User: The target is the bacterial nucleoid-associated protein E6H01_07650.

Target sequence: MRDLGKMMKQVQKLQQDVARLQEELKAERVEATAGGGVVRAIANGHGELQEITIDPSVVNSSDVGLLQDLVVAAVGEAQRLAKQKAEERMRGLTGGLPLPPGMI

Starting minibinder, 90 residues: SIPLELMTPRQKRRMRRRIAAVRRRSPSALRFAIFLELLERIQRQARELRRNVANAPPSSDPRYEEQMAKIEGLIRRLARSLAELRRMAQ

Modelled complex:
Amino acid sequence: MRDLGKMMKQVQKLQQDVARLQEELKAERVEATAGGGVVRAIANGHGELQEITIDPSVVNSSDVGLLQDLVVAAVGEAQRLAKQKAEERMRGLTGGLPLPPGMI
Amino acid sequence: SIPLELMTPRQKRRMRRRIAAVRRRSPSALRFAIFLELLERIQRQARELRRNVANAPPSSDPRYEEQMAKIEGLIRRLARSLAELRRMAQ
């Protein structure tokens, strides 16, 4: 170890940057729809479902399967987009997270 | 909660469609779960490293070399986790 004090400052900055990213992802909102908009889902950047909106026109007791399929489609797409966006943000962060080269 | 042998044909077809949908999304969902877990692991490893550095004895202490070896191991683990994160971000 050549300079633990300097390395620990870099580790502390890494922790702060990761924590900020985690909070930013949790606050982010990603929307997707299915059935031309009759089901709308919102997920956050962690892929957690936040909101779902269903148009009464697709609420039909004689075909619950249609509603279920639309919900799965909308939620799945919102979570897929959230994952894609989280990965994109992480690529920006990992490019700026230096670790002293002598530690590899 | 319905046993498979008690399901109607319609219920079985619906269950199979749901399973197929999960399988189509499984690689992406697994990668995302691994990504989120990796962030948590980096936080834990960084905390452990900082704690061991803060508690390191002075260079005159007989246990100094043992503690520095432990710290070096912690640095290597953190570096590996960061390398994994960078690979996933590509």

What is the site like?

Advisor: It is mostly helical. One target helix offers nonpolar M8, V11, L14 and V18 beside polar Q15 and Q22. Other patches lie around target H46 and from K83 onward. The binder meets them with its second and third helices. All structures and binding changes here come from computation, not experiment.

User: Round 1 is R50H, in binder helix 2. What happens?

Advisor: Predicted binding is weaker. Arginine lies against target V11 and Q12 and hydrogen-bonds to Q15. Histidine touches only M8, probably lacking the reach to do both jobs.

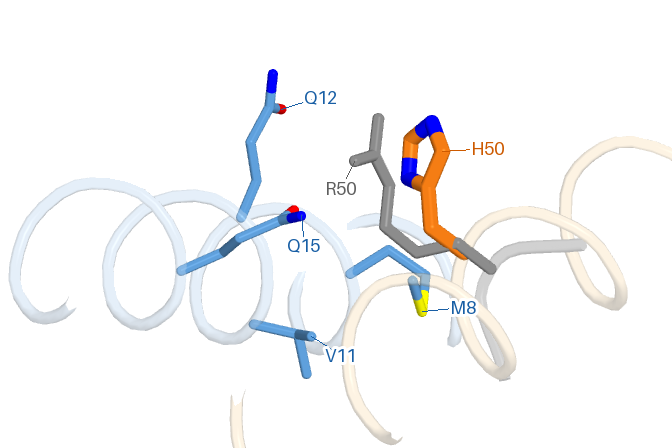
R50H near target M8, V11, Q12 and Q15, with the old side chain gray, the new orange and target residues blue. Each close-up shows one of several predicted models, with close polar atoms joined by dashes; the text counts only contacts that most of the models share.

User: And Q43R, on the same helix?

Advisor: It ranks lower. Arginine keeps target V18 and reaches A19 and Q22, but gives up glutamine's hydrogen bond to the Q15 backbone, apparently a poor trade.

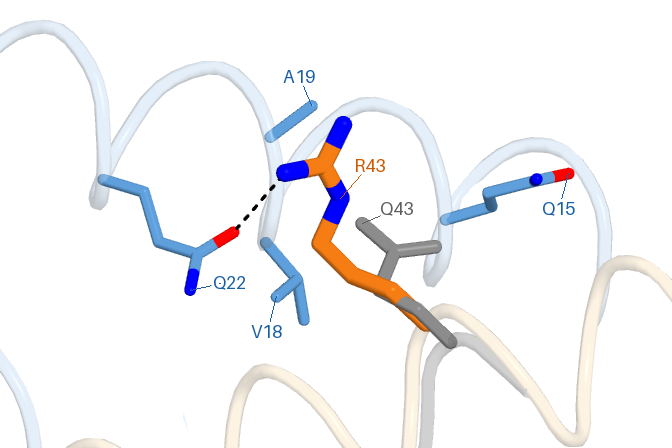
Q43R with target Q15, V18, A19 and Q22.

User: What about R47S/V53T, also in helix 2?

Advisor: Computed binding goes up, and both are kept. S47 hydrogen-bonds to target Q15, which arginine only grazed, and binder Q43 gains a bond there too. T53 retains target M8 and adds L4. Either mutation could be responsible.

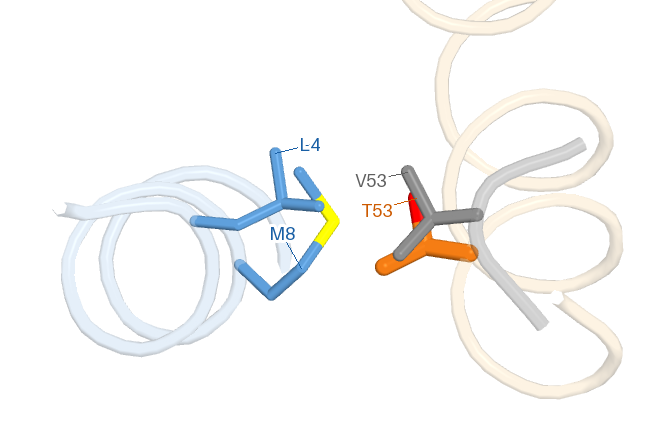
V53T beside target L4 and M8.

User: How does nearby A46T fare?

Advisor: It is predicted to bind far worse. Threonine adds contact with target V11, but hydrogen bonds from binder Q43 to target Q15 and binder E40 to target Q22 disappear. A branched side chain may crowd this spot.

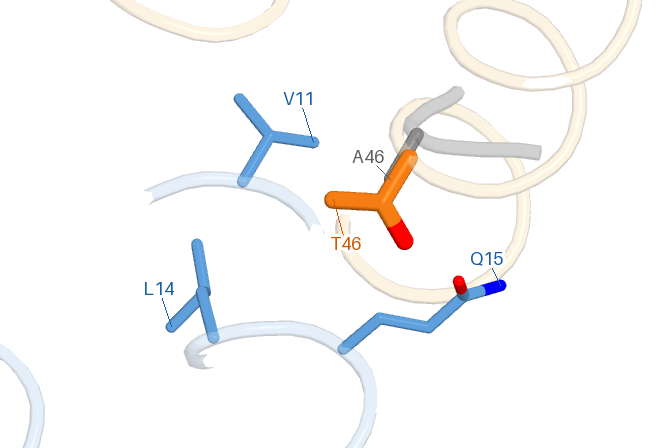
A46T with target V11, L14 and Q15.

User: Round 5 is M68V, in helix 3.

Advisor: Computed binding drops sharply. Methionine only brushes target M1, yet with valine, which has no lasting contact, the binder shifts and its Q43 loses a hydrogen bond to target Q15. The local contact hardly explains so large an effect.

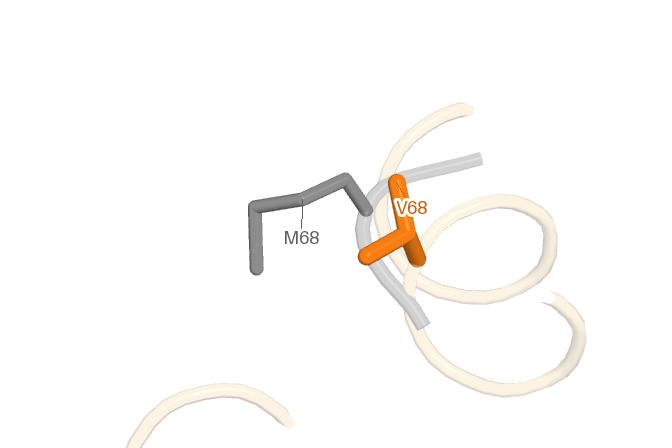
M68V, with the old binder laid onto the new pose.

User: What does R50H do now that S47 and T53 are present?

Advisor: It ranks far below the best design so far. No reliable pose emerges, so blaming the loss of arginine's contacts with target V11, Q12 and Q15 is only an inference.

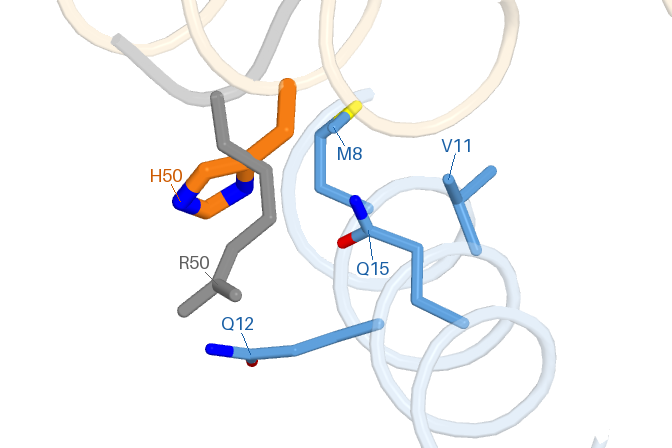
R50H with target M8, V11, Q12 and Q15.

User: And I42R/L82F/L85F, across helices 2 and 3?

Advisor: Predicted binding is much weaker. Binder I42 and L82 originally meet target L14, and L85 meets M90 and T94. The variant sits differently, with R42 disengaged and the rings against target residues including V18, L21 and M90. Charge or bulk could be disrupting a nonpolar fit.

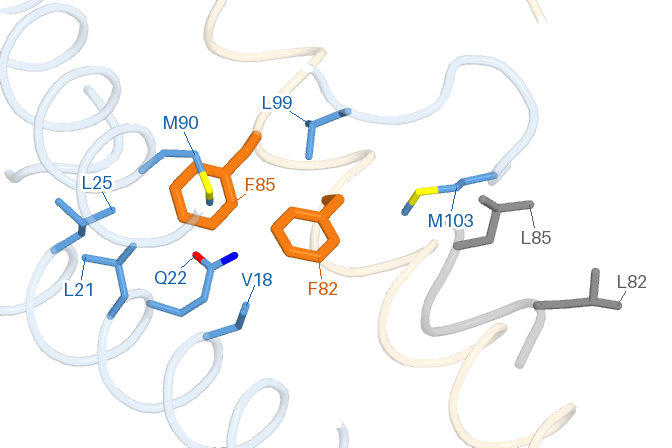
L82F/L85F near target V18, L21, M90 and L99, with the old binder laid onto the new pose.

User: Round 8 is L36R, in helix 2.

Advisor: This is more likely to bind, by the model, and is carried forward. Arginine preserves leucine's contact with target H46 and adds a salt bridge to E48, a plausible source of the gain. Binder F32 also picks up target Q79 and A82.

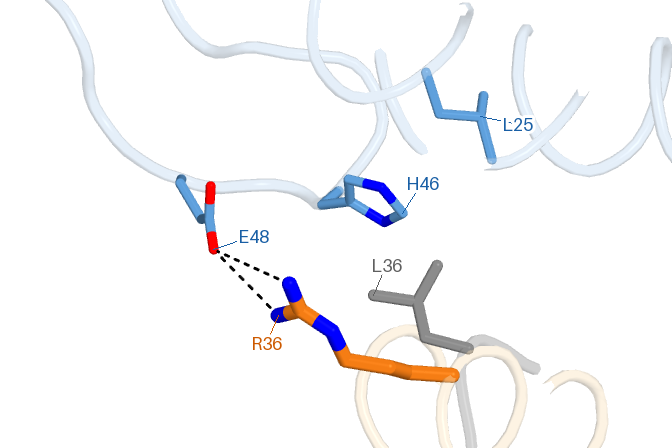
L36R with target L25, H46 and E48.

User: What of F32K/E40I, on that helix too?

Advisor: It ranks far lower, with no dependable pose. Binder F32 had nestled among target H46, G47, Q79, A82 and K83, while E40 hardly reached Q22. Losing the ring seems the likelier cause, though the mutations are not separated.

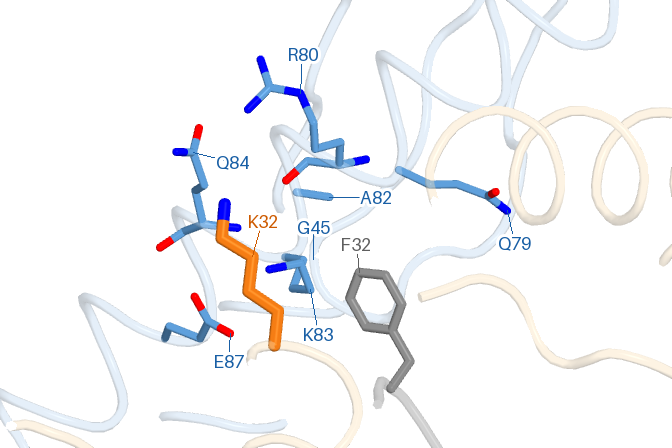
F32K laid onto the earlier pose, near target Q79, A82 and K83.

User: How about I19F/S28W, in helices 1 and 2?

Advisor: Computed binding goes down. Tryptophan reaches target Q79, R80 and K83, where serine had no stable contact, but phenylalanine loses isoleucine's hold on D69 and A73. That loss may outweigh the gain.

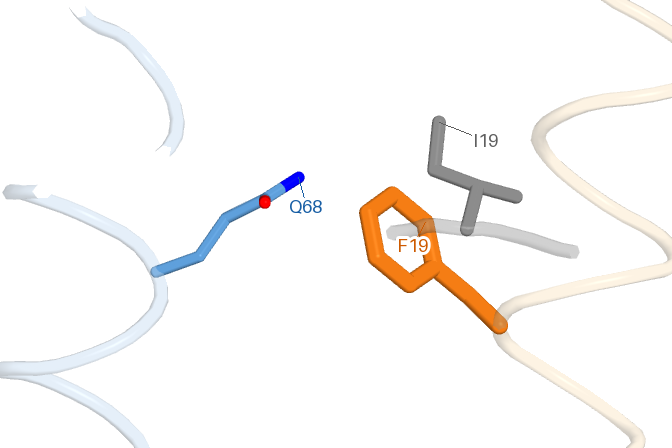
I19F near target Q68, with the old binder laid onto the new pose.

User: Round 11 is F35M, in helix 2.

Advisor: The design is predicted to bind much worse. Methionine keeps target M90 but loses E87, the pose moves, and binder Q43 loses contacts with target Q15. With these neighbors, the swap seems to unsettle the helix's placement.

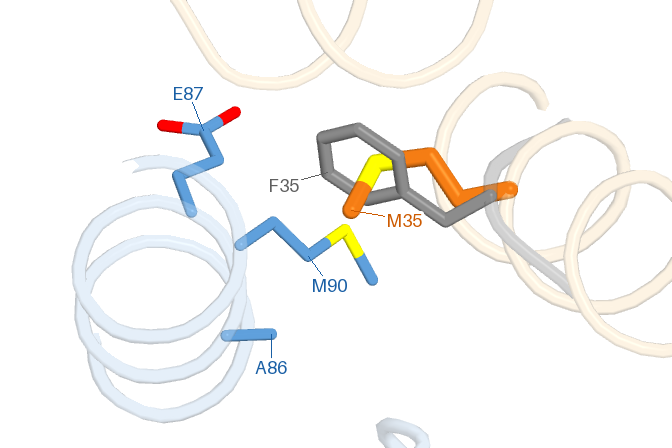
F35M with target A86, E87 and M90.

User: And R23K/R36L/T53V, spanning helices 1 and 2?

Advisor: It ranks lower. K23 preserves arginine's salt bridge to target D69 and contact with V72. The two reversions give up target E48 and L4, making them the likelier cause.

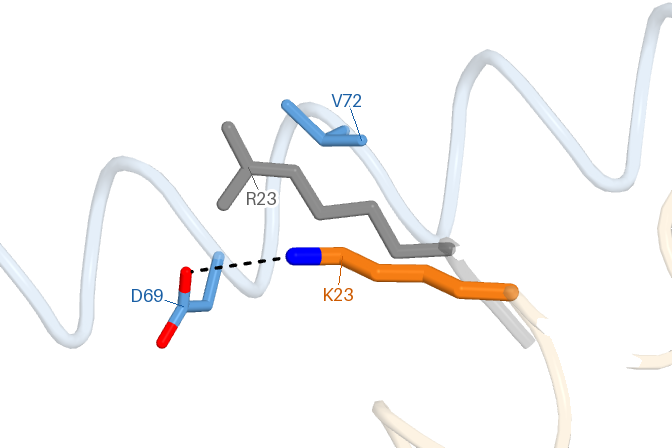
R23K beside target D69 and V72.

User: What does R86P/A89R do at the end of helix 3?

Advisor: Predicted binding weakens. Proline loses arginine's contacts with target T94 and L99 and may distort the helix. R89 puts a positive charge near target R91, where alanine had packed and made a backbone hydrogen bond. Either could hurt.

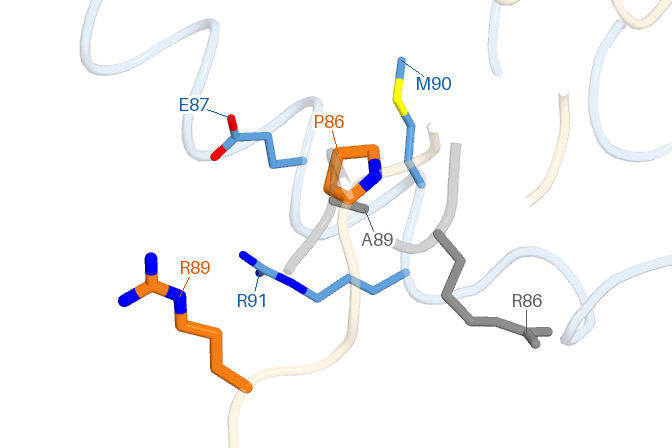
R86P/A89R near target E87, M90 and R91, with the old binder laid onto the new pose.

User: Round 14 is I42L/R50F, in helix 2.

Advisor: Binding is far less likely, by the model, and the binder cannot be placed with confidence. Phenylalanine cannot supply arginine's hydrogen bond to target Q15, though reshaping binder I42 against target L14 may also matter.

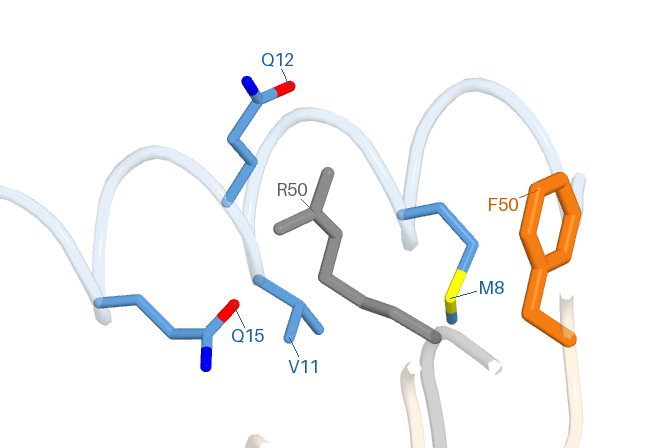
R50F laid onto the earlier pose, near target M8, V11, Q12 and Q15.

User: What about R31M/F35M/A56L, in helix 2 and the following loop?

Advisor: Predicted binding is stronger, so all three stay. M31 still touches target K83 without arginine's like charge, though the salt bridge to E87 goes. M35 rests on target A86 and M90, and L56 just grazes L4. Since F35M alone ranked far lower, its effect evidently depends on its companions, perhaps on relieved repulsion at position 31.

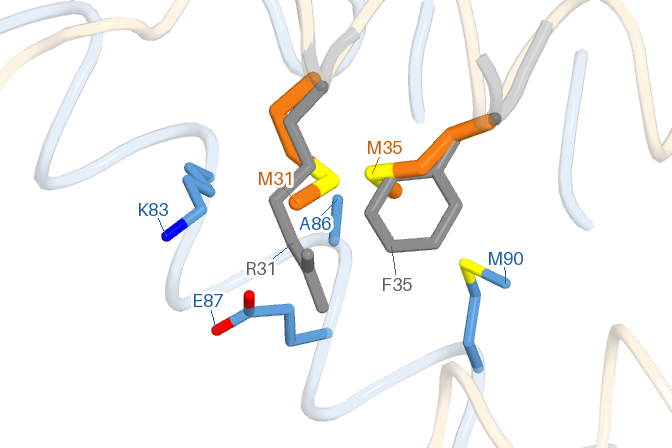
R31M/F35M with target K83, A86, E87 and M90.

User: And E5Y/R23M/L49K, in the opening loop and helices 1 and 2?

Advisor: Computed binding falls steeply, leaving no trustworthy pose. Methionine cannot keep the salt bridge to target D69, and lysine brings charge where leucine met M8. Binder E5 scarcely touched target S57. No single cause is isolated.

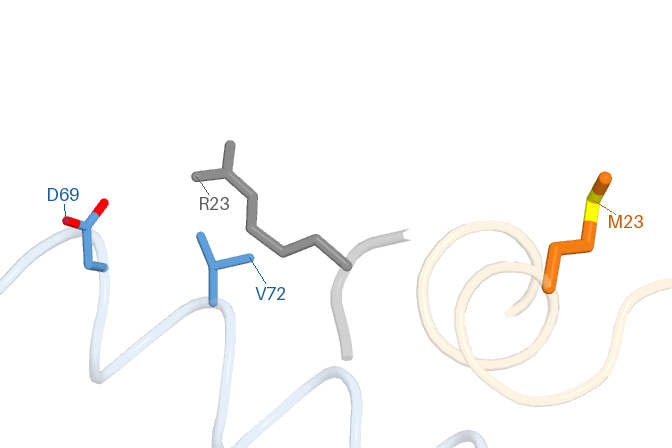
R23M laid onto the earlier pose, near target D69 and V72.

User: Round 17 is F32R/M35R/R50A, all in helix 2.

Advisor: It ranks far lower, and its placement is uncertain. Two nonpolar side chains become positive near target K83 and M90, while alanine cannot span M8 to Q15 as arginine did. All three could contribute.

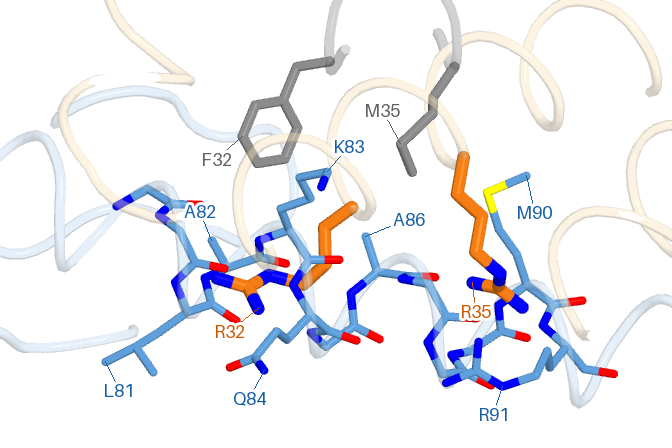
F32R/M35R laid onto the earlier pose, along target Q79 through R91.

User: How does S28R, early in helix 2, do?

Advisor: It is predicted to bind worse. Unlike serine, arginine reaches target G76, Q79 and R80, but binder I19, V22 and I75 lose target L70, E77 and L99, respectively. As with tryptophan, bulk here may cost helix 1 some packing.

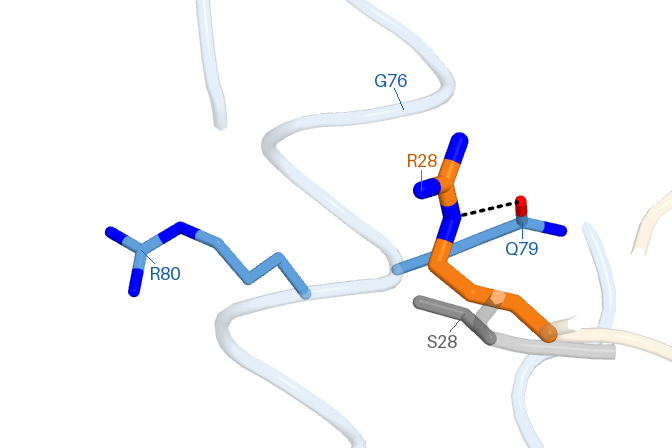
S28R with target G76, Q79 and R80.

User: And F32R/R50A, leaving M35 in place?

Advisor: Predicted binding is again much weaker, with no reliable pose. M35R is therefore not needed for such a drop. Losing the ring near target H46, the hydrogen bond to Q15, or both probably explains it.

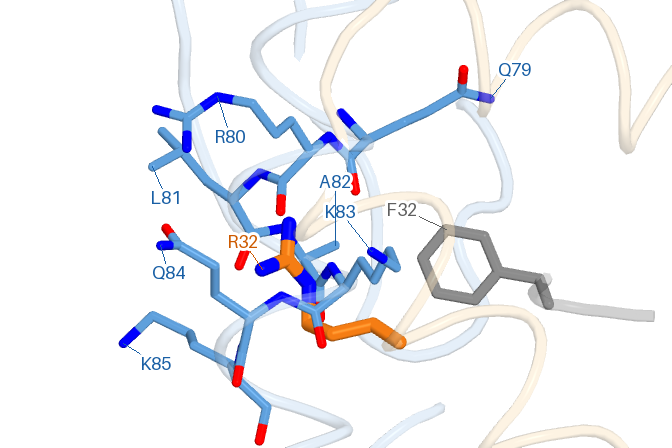
F32R laid onto the earlier pose, along target Q79 through K85.

User: Which design is best overall, and what does this target want?

Advisor: The round 15 design, carrying R31M/F35M/L36R/R47S/V53T/A56L, ranks far above the start and has a confidently predicted interface.

Final sequence: SIPLELMTPRQKRRMRRRIAAVRRRSPSALMFAIMRELLERIQRQASELRRNTANLPPSSDPRYEEQMAKIEGLIRRLARSLAELRRMAQ

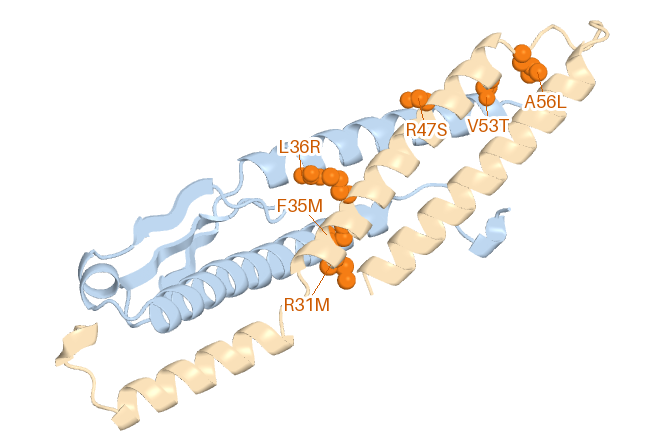
The final complex, with the target pale blue, the binder pale orange and side chains that differ from the start as orange spheres.

The predictions favor a nonpolar face edged with well-placed polar groups. Binder L39, I42, L49, I75, L78, L82 and L85 cover the target's first helix and its M90 to L99 region. Around target Q15, the favored arrangement is hydrogen bonding from binder Q43, S47 and the long R50, with a small alanine at 46 and T53 farther along. Every design that replaces R50 ranks lower.

Near target K83 and M90, the model prefers aromatic F32 on the binder with methionines at 31 and 35, although M35 is favored only alongside M31 and L56. Positive charge suits acidic partners: binder R36 pairs with target E48, R23 with D69, and R16 with D63.

The predictions argue against positive charge near target K83 or R91, charge within the nonpolar face, extra bulk at binder 28 or 46, valine at 68 and proline at 86, though several of these warnings rest on combined mutations. They favor new contacts that leave the binder's pose and its hydrogen bonds to target Q15 intact.